The binder covered two neighbouring kinds of surface on its target, a DUF3006 domain-containing protein from Bacillaceae. One was a helix near the C terminus, with exposed leucine and isoleucine side chains flanked by charges. The other was a largely polar patch of strands and loops.

Target sequence: MNSGRFSCVYTVDRFEKDIVVLLYREDESIKIELSKNDINISVSEGDILNITFEGSNLINIEFLIQETKEAREEAEELLKKILDN

Starting minibinder, 92 residues: DNDEEIEEKLDAIEKMLDIIENALKNEYDEKTYKMLLRYGIRFQNRLDYYEERASPDNKDLKKRIEELKKRVERLKKKLKKLIEEAKKKEKQ

Predicted structure:
Amino acid sequence: MNSGRFSCVYTVDRFEKDIVVLLYREDESIKIELSKNDINISVSEGDILNITFEGSNLINIEFLIQETKEAREEAEELLKKILDN
Amino acid sequence: DNDEEIEEKLDAIEKMLDIIENALKNEYDEKTYKMLLRYGIRFQNRLDYYEERASPDNKDLKKRIEELKKRVERLKKKLKKLIEEAKKKEKQ
């Protein structure tokens, strides 16, 4: 039952046609692709999602509001810091 | 067309690489280097994708992609080294 379900956190990297490219947040060299039709929420680039699978089956997609806000703030702070020259 | 869209995406990657490379003339903390490394990893993924999507006959585009991949690889190596150096210092 629970041993068959796995949740991982991804960042929405980009959209290609009807495909959403997602990067594994702990190692962004690892990517997955989902059909937009399988995603029942509105997503944008930079959004952070908790995605649950059971085997190859998509079970759930959760938008992580707070983590997304924090990631966007960190990206903005980074850009300010490196553009300070 | 797809090649024209790829060129636009490469322009954006190149501009960010220019910014990061210039920024690395300054010293930063471990967290900052790790955040910059994530840009490098993301760019590598995108460049691999565009290389497969570029028209086989468009040799100039493929050469541009290959050159950008080399820049990204060099950047990633530099950042990994800077991260290790930042870990070892008595940083504050």

The structures and outcomes described here were all computed, and none has been verified by measurement.

In the starting model, binder Ile19 and Ala23 on helix 1, with Met35, Leu36 and Tyr39 on helix 2, covered target Leu78, Ile82 and Leu83. Helix 2 then crossed the polar patch, where binder Arg42 and Arg46 formed salt bridges with target Glu28 and Asp13, respectively. Each variant was built from and compared with the baseline, the best design at that point, initially the starting sequence. All replacements were in the binder.

## Variant 1: Y28I+L36K+Y49F

Relative to the baseline, Y28I+L36K+Y49F sharply lowered the predicted affinity, and no reliable complex emerged. Binder Leu36 had rested on target Leu78 and Ile82, so lysine probably brought a charge into a hydrophobic contact. Binder Tyr28 and Tyr49 had leaned on target Lys81 and Glu16, respectively, and their replacement may also have contributed.

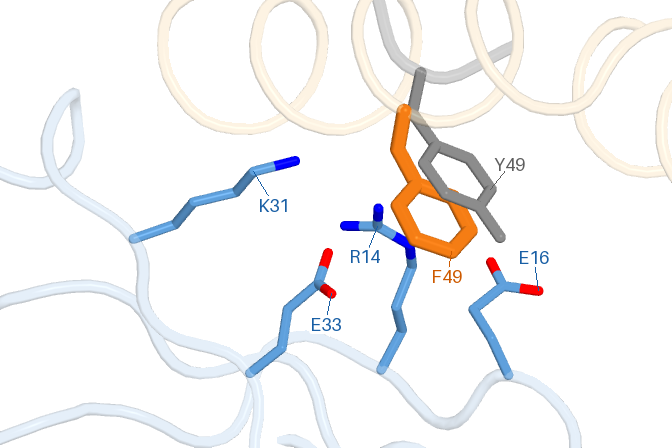
Y49F is shown with the old side chain in gray, the new one in orange, and target Arg14, Glu16, Lys31 and Glu33 in blue. Each close-up shows one of several predicted models, with close polar atoms joined by dashes; the discussion ignores those that don't recur across predictions.

## Variant 2: M35V+Y39P+Y49K

The computed verdict on M35V+Y39P+Y49K was a severely impaired binder, with no dependable placement on the target. Binder Met35 and Tyr39 had both covered target Leu78. Valine has less reach than methionine, and proline tends to break a helix, so helix 2 may have lost both packing and shape. Lysine at binder position 49, although complementary in charge to target Glu16, did not rescue the combination.

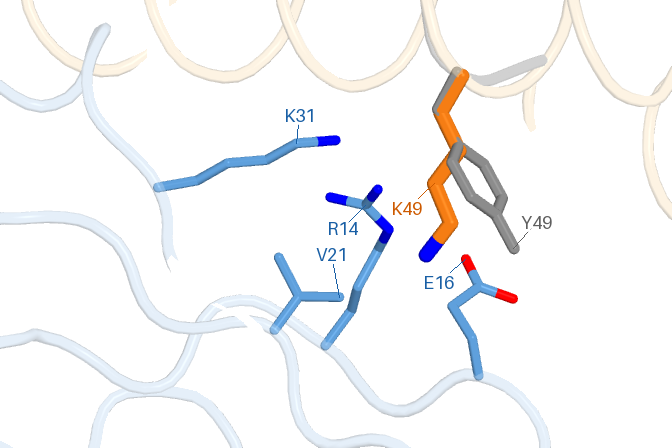
Y49K is laid onto the baseline pose beside target Arg14, Glu16, Val21 and Lys31.

## Variant 3: N26Y+Y49K+Y50K

With N26Y+Y49K+Y50K in place, modelled binding was far weaker and its geometry uncertain. Binder Asn26, in a loop, had hydrogen-bonded to target Asn85, while binder Tyr49 and Tyr50 lay by target Glu16. That glutamate has target Arg14 and Lys31 nearby, so the patch may have been less welcoming to lysines than its acidic group suggested.

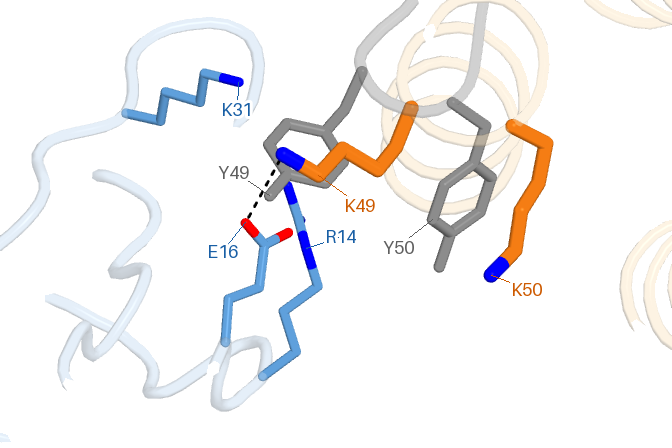
Y49K+Y50K is shown with target Arg14, Glu16 and Lys31.

## Variant 4: Y28R+Y39Q+Y49H

Under Y28R+Y39Q+Y49H, the predicted interface became much weaker. Polar contacts did form: binder Arg28 hydrogen-bonded to the backbone of target Lys81, binder Asp29 made a salt bridge with the same lysine, and binder His49 hydrogen-bonded to target Glu16. However, binder Gln39 lost the tyrosine's hold on target Leu78. A plausible reading is that polar bonds, which must compete with water, could not repay the lost hydrophobic packing.

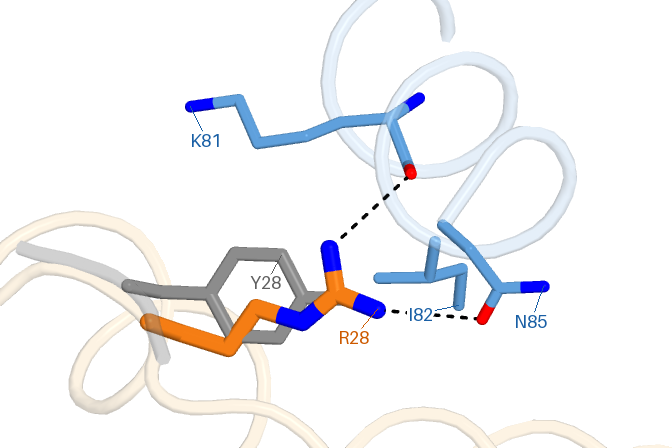
Y28R is shown beside target Lys81, Ile82 and Asn85.

## Variant 5: Y28W+R38F+I41T

The Y28W+R38F+I41T change greatly decreased the computed affinity. Phenylalanine removed the charge of binder Arg38, which had been uncomfortably close to target Arg25. Meanwhile, tryptophan enlarged the loop residue against target Lys81, and threonine shrank the one against target Glu28 and Ser29. Without a trustworthy bound structure, the contacts could not explain the loss.

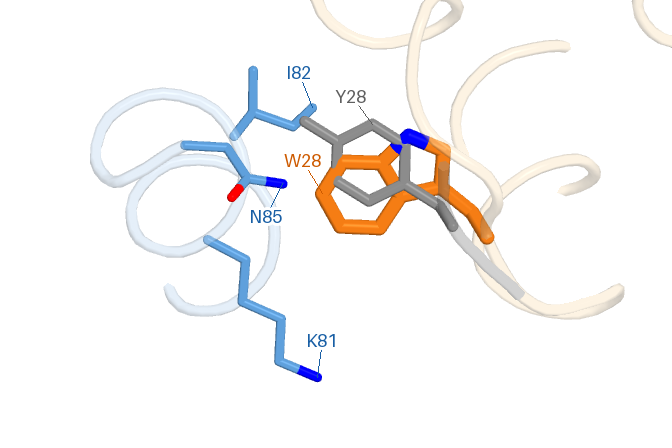
Y28W is shown beside target Lys81, Ile82 and Asn85.

## Variant 6: M16F+R38S+Y49L

When the binder took on M16F+R38S+Y49L, its predicted engagement was impaired. Binder Phe16, like the methionine, only grazed target Leu79. Binder Ser38 exchanged the like-charge approach to target Arg25 for a hydrogen bond to target Glu28, and binder Leu49 still lay against target Glu16. These contacts offered no clear explanation, though leucine presents less surface than an aromatic ring.

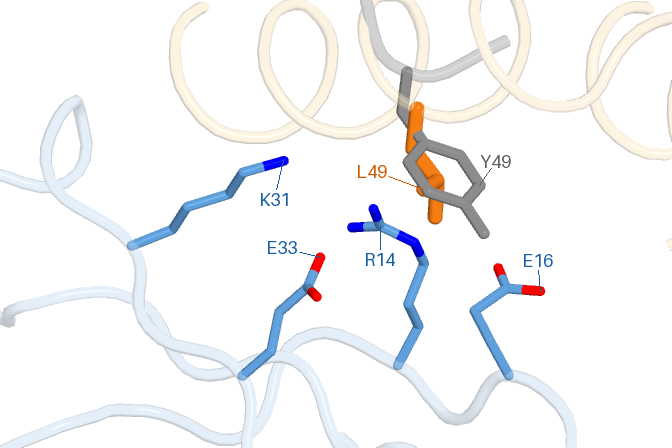
Y49L is shown among target Arg14, Glu16, Lys31 and Glu33.

## Variant 7: M16G+Y28L+R38Q

M16G+Y28L+R38Q lowered the expected affinity relative to the baseline. Binder Leu28 did not keep the tyrosine's contact with target Lys81, and the hydrogen bond from binder Asn26 to target Asn85 disappeared, suggesting a loosened loop. Binder Gln38 merely brushed target Glu28. Binder Gly16 made no lasting contact, and its flexibility may have destabilized helix 1.

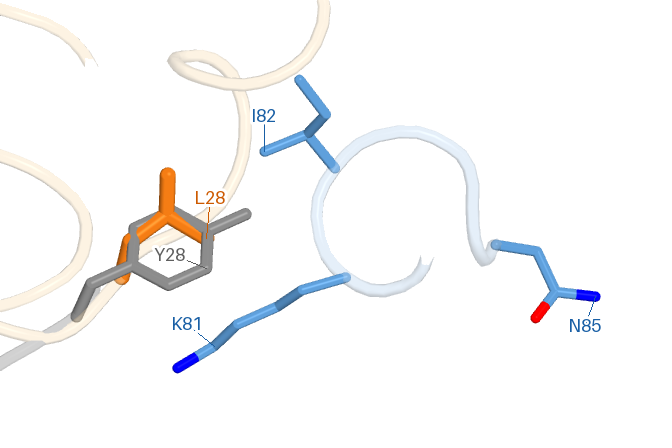
Y28L is shown with target Lys81, Ile82 and Asn85.

## Variant 8: A23Q+Y28S+Y49E

A23Q+Y28S+Y49E was predicted to be a much poorer binder and could not be placed with confidence. Binder Ala23 had fitted against target Ile82, where a longer, polar glutamine was probably awkward. Serine removed the ring lying on target Lys81, and glutamate at binder position 49 would have faced the like charge of target Glu16.

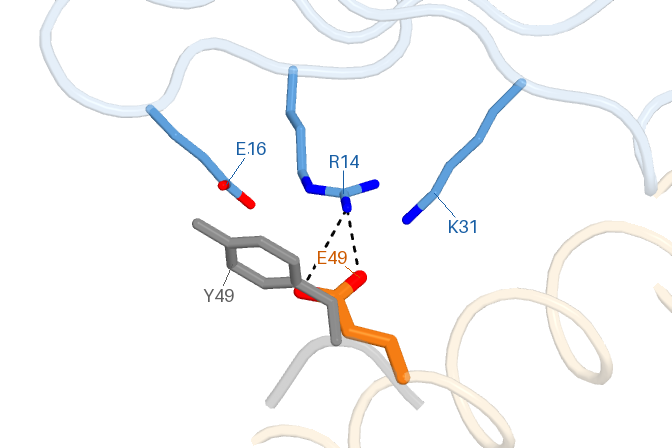
Y49E is shown with target Arg14, Glu16 and Lys31.

## Variant 9: I19L+R46Y+Y50F

With I19L+R46Y+Y50F, computed binding was far weaker, and no convincing arrangement was found. Tyrosine could not reproduce the salt bridge from binder Arg46 to target Asp13, a likely cost. The other replacements were conservative but not necessarily harmless: leucine altered the branching against target Ile82 and Leu83, and phenylalanine removed a hydroxyl near target Arg14 and Glu16.

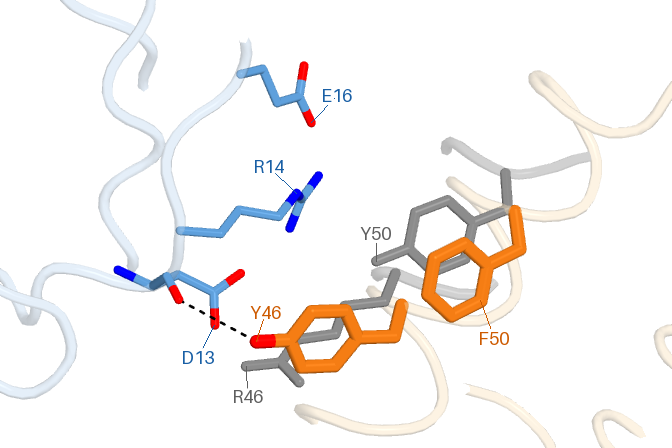
R46Y+Y50F is shown opposite target Asp13, Arg14 and Glu16.

## Variant 10: R38W+Y39A+R42K

Under R38W+Y39A+R42K, the modelled interface weakened drastically and had no well-defined geometry. Alanine removed the ring that covered target Leu78. Binder Arg42 had both lain against target Leu23 and paired with target Glu28; lysine kept the charge but lacked the flat guanidinium group that may have suited this double role. Tryptophan also added bulk near target Arg25.

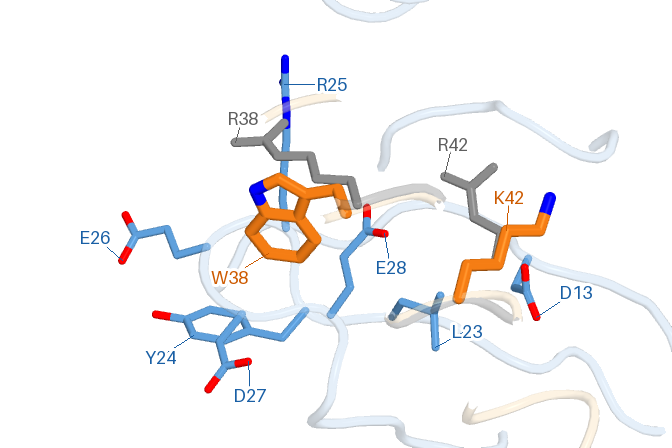
R38W+R42K is laid onto the baseline pose near target Asp13, Leu23, Arg25 and Glu28.

## Variant 11: I19M+A23H+R53Y

The I19M+A23H+R53Y change steeply decreased the predicted affinity, leaving the binding mode unresolved. Binder Ile19 and Ala23 had shared target Ile82, and a flexible methionine beside a bulky histidine may have spoiled that fit. Any relief from removing the charge of binder Arg53, close to target Lys17, was not enough to compensate.

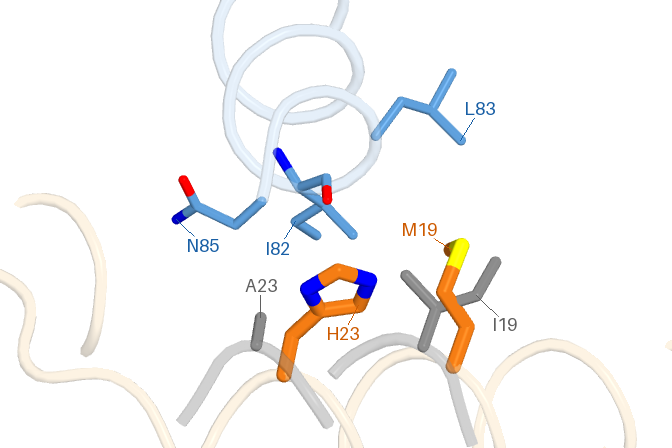
I19M+A23H is shown against target Ile82, Leu83 and Asn85.

## Variant 12: L36Y+I41V+Y49Q

Once the binder carried L36Y+I41V+Y49Q, its expected engagement was badly impaired, and it found no reliable seat. Binder Leu36 had nestled against target Leu78 and Ile82, where tyrosine was perhaps too large or too polar. Valine also shortened the side chain facing target Glu28 and Ser29, and glutamine removed the ring over target Glu16.

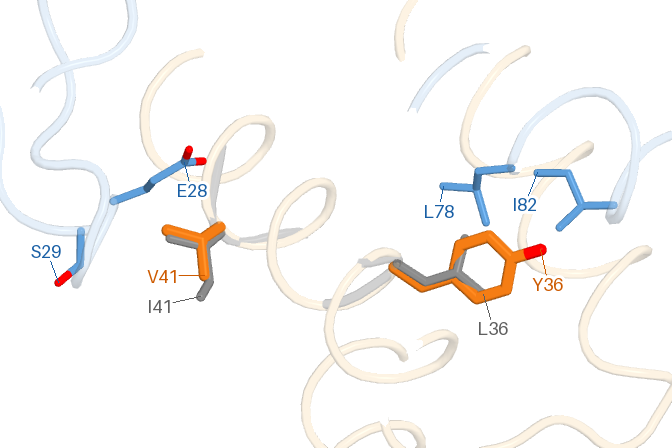
L36Y+I41V is laid onto the baseline pose with target Glu28, Ser29, Leu78 and Ile82.

## Variant 13: A23G+M35Y+Y39W

Compared with the baseline, A23G+M35Y+Y39W lowered the modelled affinity. Binder Tyr35 and Trp39 both kept target Leu78 covered and reached target Ala75, and binder Thr32 also met that leucine. Elsewhere, binder Gly23 scarcely reached target Ile82, and binder Ile41 lost target Glu28. Added packing in one place may have been outweighed by a poorer fit on either side.

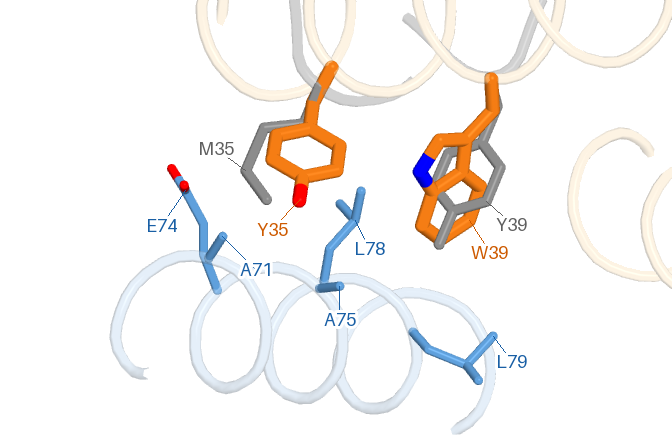
M35Y+Y39W is shown with target Ala71, Glu74, Ala75, Leu78 and Leu79.

## Variant 14: M16K+N26S+M35H

The prediction for M16K+N26S+M35H was an impaired binder. Binder Ser26 lost the asparagine's hydrogen bond to target Asn85, and binder Lys16 gave up a marginal contact with target Leu79. Binder His35 still touched target Glu74 and Leu78, although its polar ring was probably a poorer partner for leucine than methionine had been.

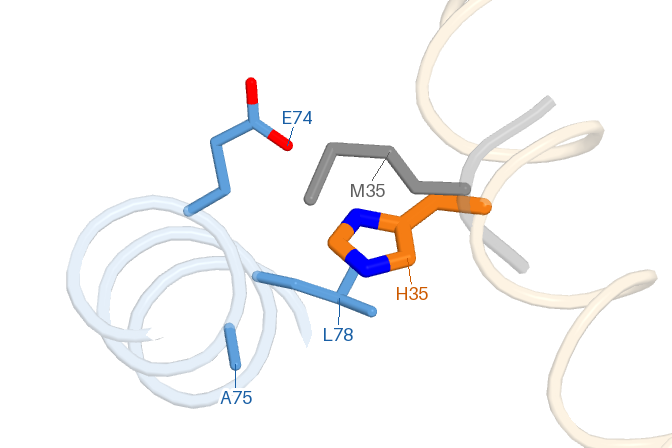
M35H is shown against target Glu74, Ala75 and Leu78.

## Variant 15: L36A+R46Y+Y50D

With L36A+R46Y+Y50D in place, predicted binding was much weaker, and no credible complex formed. Both halves of the interface probably suffered. Alanine was too short to fill the space of binder Leu36 against target Leu78 and Ile82, tyrosine removed the charge paired with target Asp13, and aspartate put an acid near target Glu16.

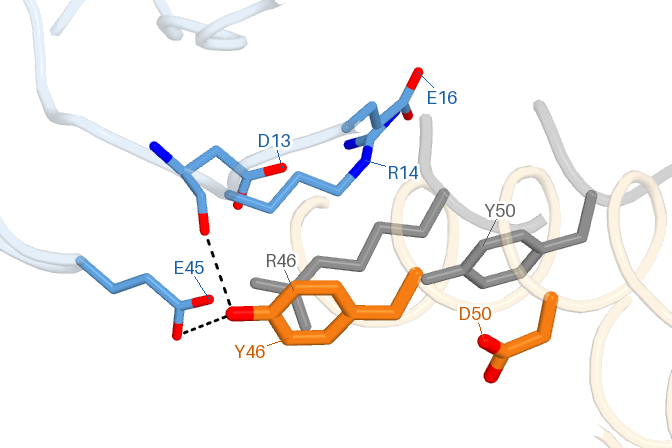
R46Y+Y50D is shown with target Asp13, Arg14, Glu16 and Glu45.

## Variant 16: I41T+Y49W+E73S

Under I41T+Y49W+E73S, the computed interface became stronger, and this variant became the baseline. Binder Trp49 kept the packing against target Glu16, while neighbouring binder Tyr50 gained a hydrogen bond to that glutamate. Binder Thr41 retained target Ser29 but released Glu28, and binder position 73, on helix 3, stayed out of contact.

The broad indole may have helped seat this end of helix 2, although no replacement was tested alone. I41T had also appeared in variant 5, a reminder that a poor combination need not condemn each member.

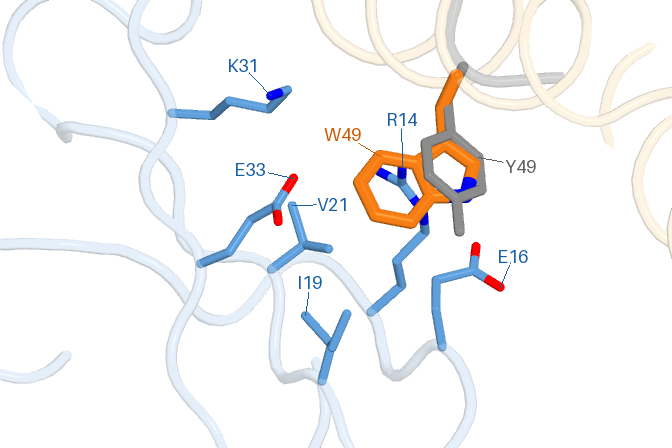
Y49W is shown among target Arg14, Glu16, Ile19, Val21, Lys31 and Glu33.

## Variant 17: E5Q+T41A+Y50E

The E5Q+T41A+Y50E change decreased the predicted affinity relative to the new baseline. Binder Glu50 replaced a hydrogen bond to target Glu16 with a like-charge approach, a probable penalty. Binder Arg38 also lost a salt bridge that it made with target Glu28 in this baseline, and binder Arg46 came off target Arg14. Binder Ala41 lay against target Glu28 and Ser29, while binder Gln5 lost a faint contact with target Lys17.

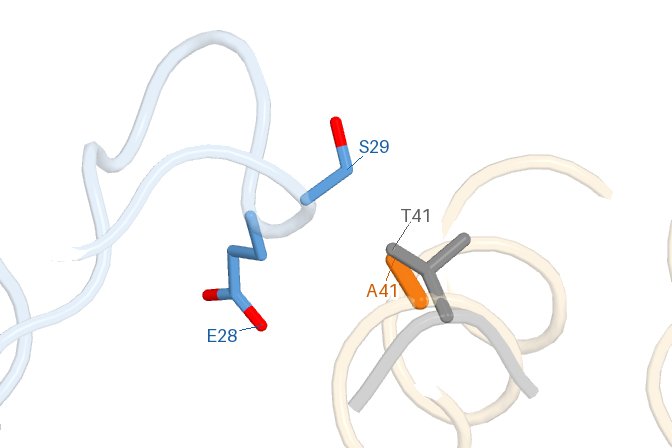
T41A is shown beside target Glu28 and Ser29.

## Variant 18: D1S+K31H+N45V

When the binder took on D1S+K31H+N45V, its modelled engagement was enhanced, and these replacements joined the baseline. On helix 2, binder Val45 traded the asparagine's hydrogen bond with the backbone of target Glu28 for packing against target Ser29 and Lys31. Binder Trp49 now also met that lysine, whose long hydrocarbon stem can suit nonpolar neighbours, and binder Tyr50 gained a hydrogen bond to target Arg14.

Binder His31 hydrogen-bonded to target Glu74, which the lysine it replaced had by then only skimmed. Binder Ser1 made no steady contact, so the gain probably came from K31H, N45V or both.

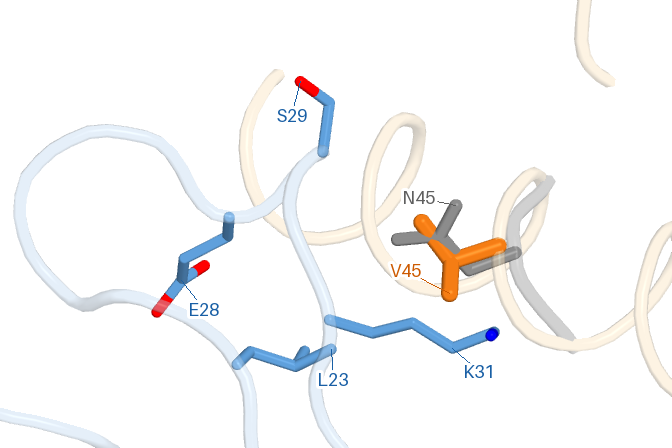
N45V is shown with target Leu23, Glu28, Ser29 and Lys31.

## Variant 19: E7A+D57G+K89R

E7A+D57G+K89R left the expected affinity about level with the baseline and was not carried forward. None of these binder positions, on helix 1, a loop and helix 3 respectively, held a persistent contact with the target before or after, which fitted the neutral result.

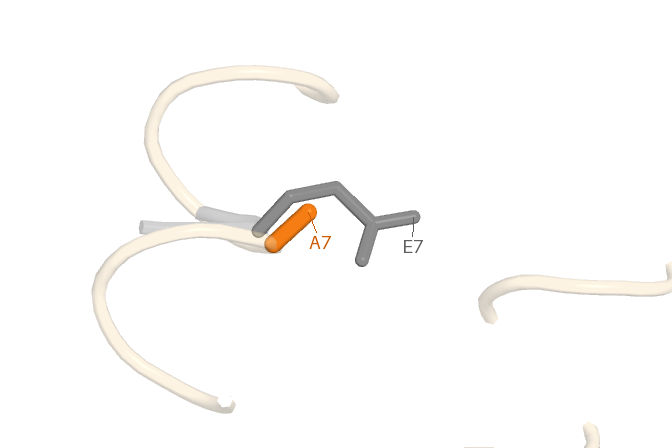
E7A is shown with no target residue near enough to draw.

## The resulting design and the target's preferences

The best design overall was variant 18, carrying D1S+K31H+I41T+N45V+Y49W+E73S. It was predicted to bind better than the starting design, with a confidently modelled interface.

Final sequence: SNDEEIEEKLDAIEKMLDIIENALKNEYDEHTYKMLLRYGTRFQVRLDWYEERASPDNKDLKKRIEELKKRVSRLKKKLKKLIEEAKKKEKQ

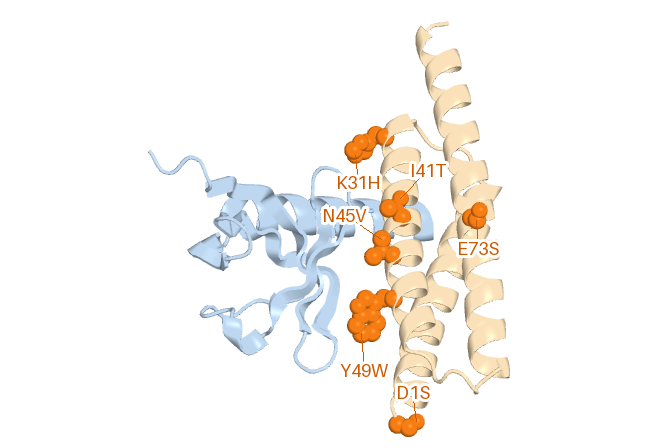
The whole final complex is shown with the target in pale blue, the binder in pale orange, and side chains that differ from the start as orange spheres.

Against the target helix, the predictions favored closely fitted hydrophobic side chains: binder Ile19, a small Ala23, Met35, Leu36 and Tyr39 over target Leu78, Ile82 and Leu83. At the rim, binder Tyr28 and Thr32 held target Lys81, and binder His31 bonded to target Glu74.

On the polar patch, they favored arginines at binder positions 38 and 42 for target Glu28, at 46 for target Asp13, and at 53 for target Glu33, with binder Glu5 opposite target Lys17. Compact binder Thr41 and Val45 suited the surface around target Ser29. Aromatics able to hydrogen-bond completed the interface: binder Trp49 lay across target Glu16 and Lys31 and bonded to target Glu33, while binder Tyr50 bonded to target Arg14 and Glu16.

The predictions disfavored combinations that added polarity to the hydrophobic cluster or resized its members, put proline or glycine in the contacting helices, replaced binder Tyr28, Arg42 or Arg46, or set an acid opposite target Glu16. Because replacements always came in groups, each single-position preference remains an inference.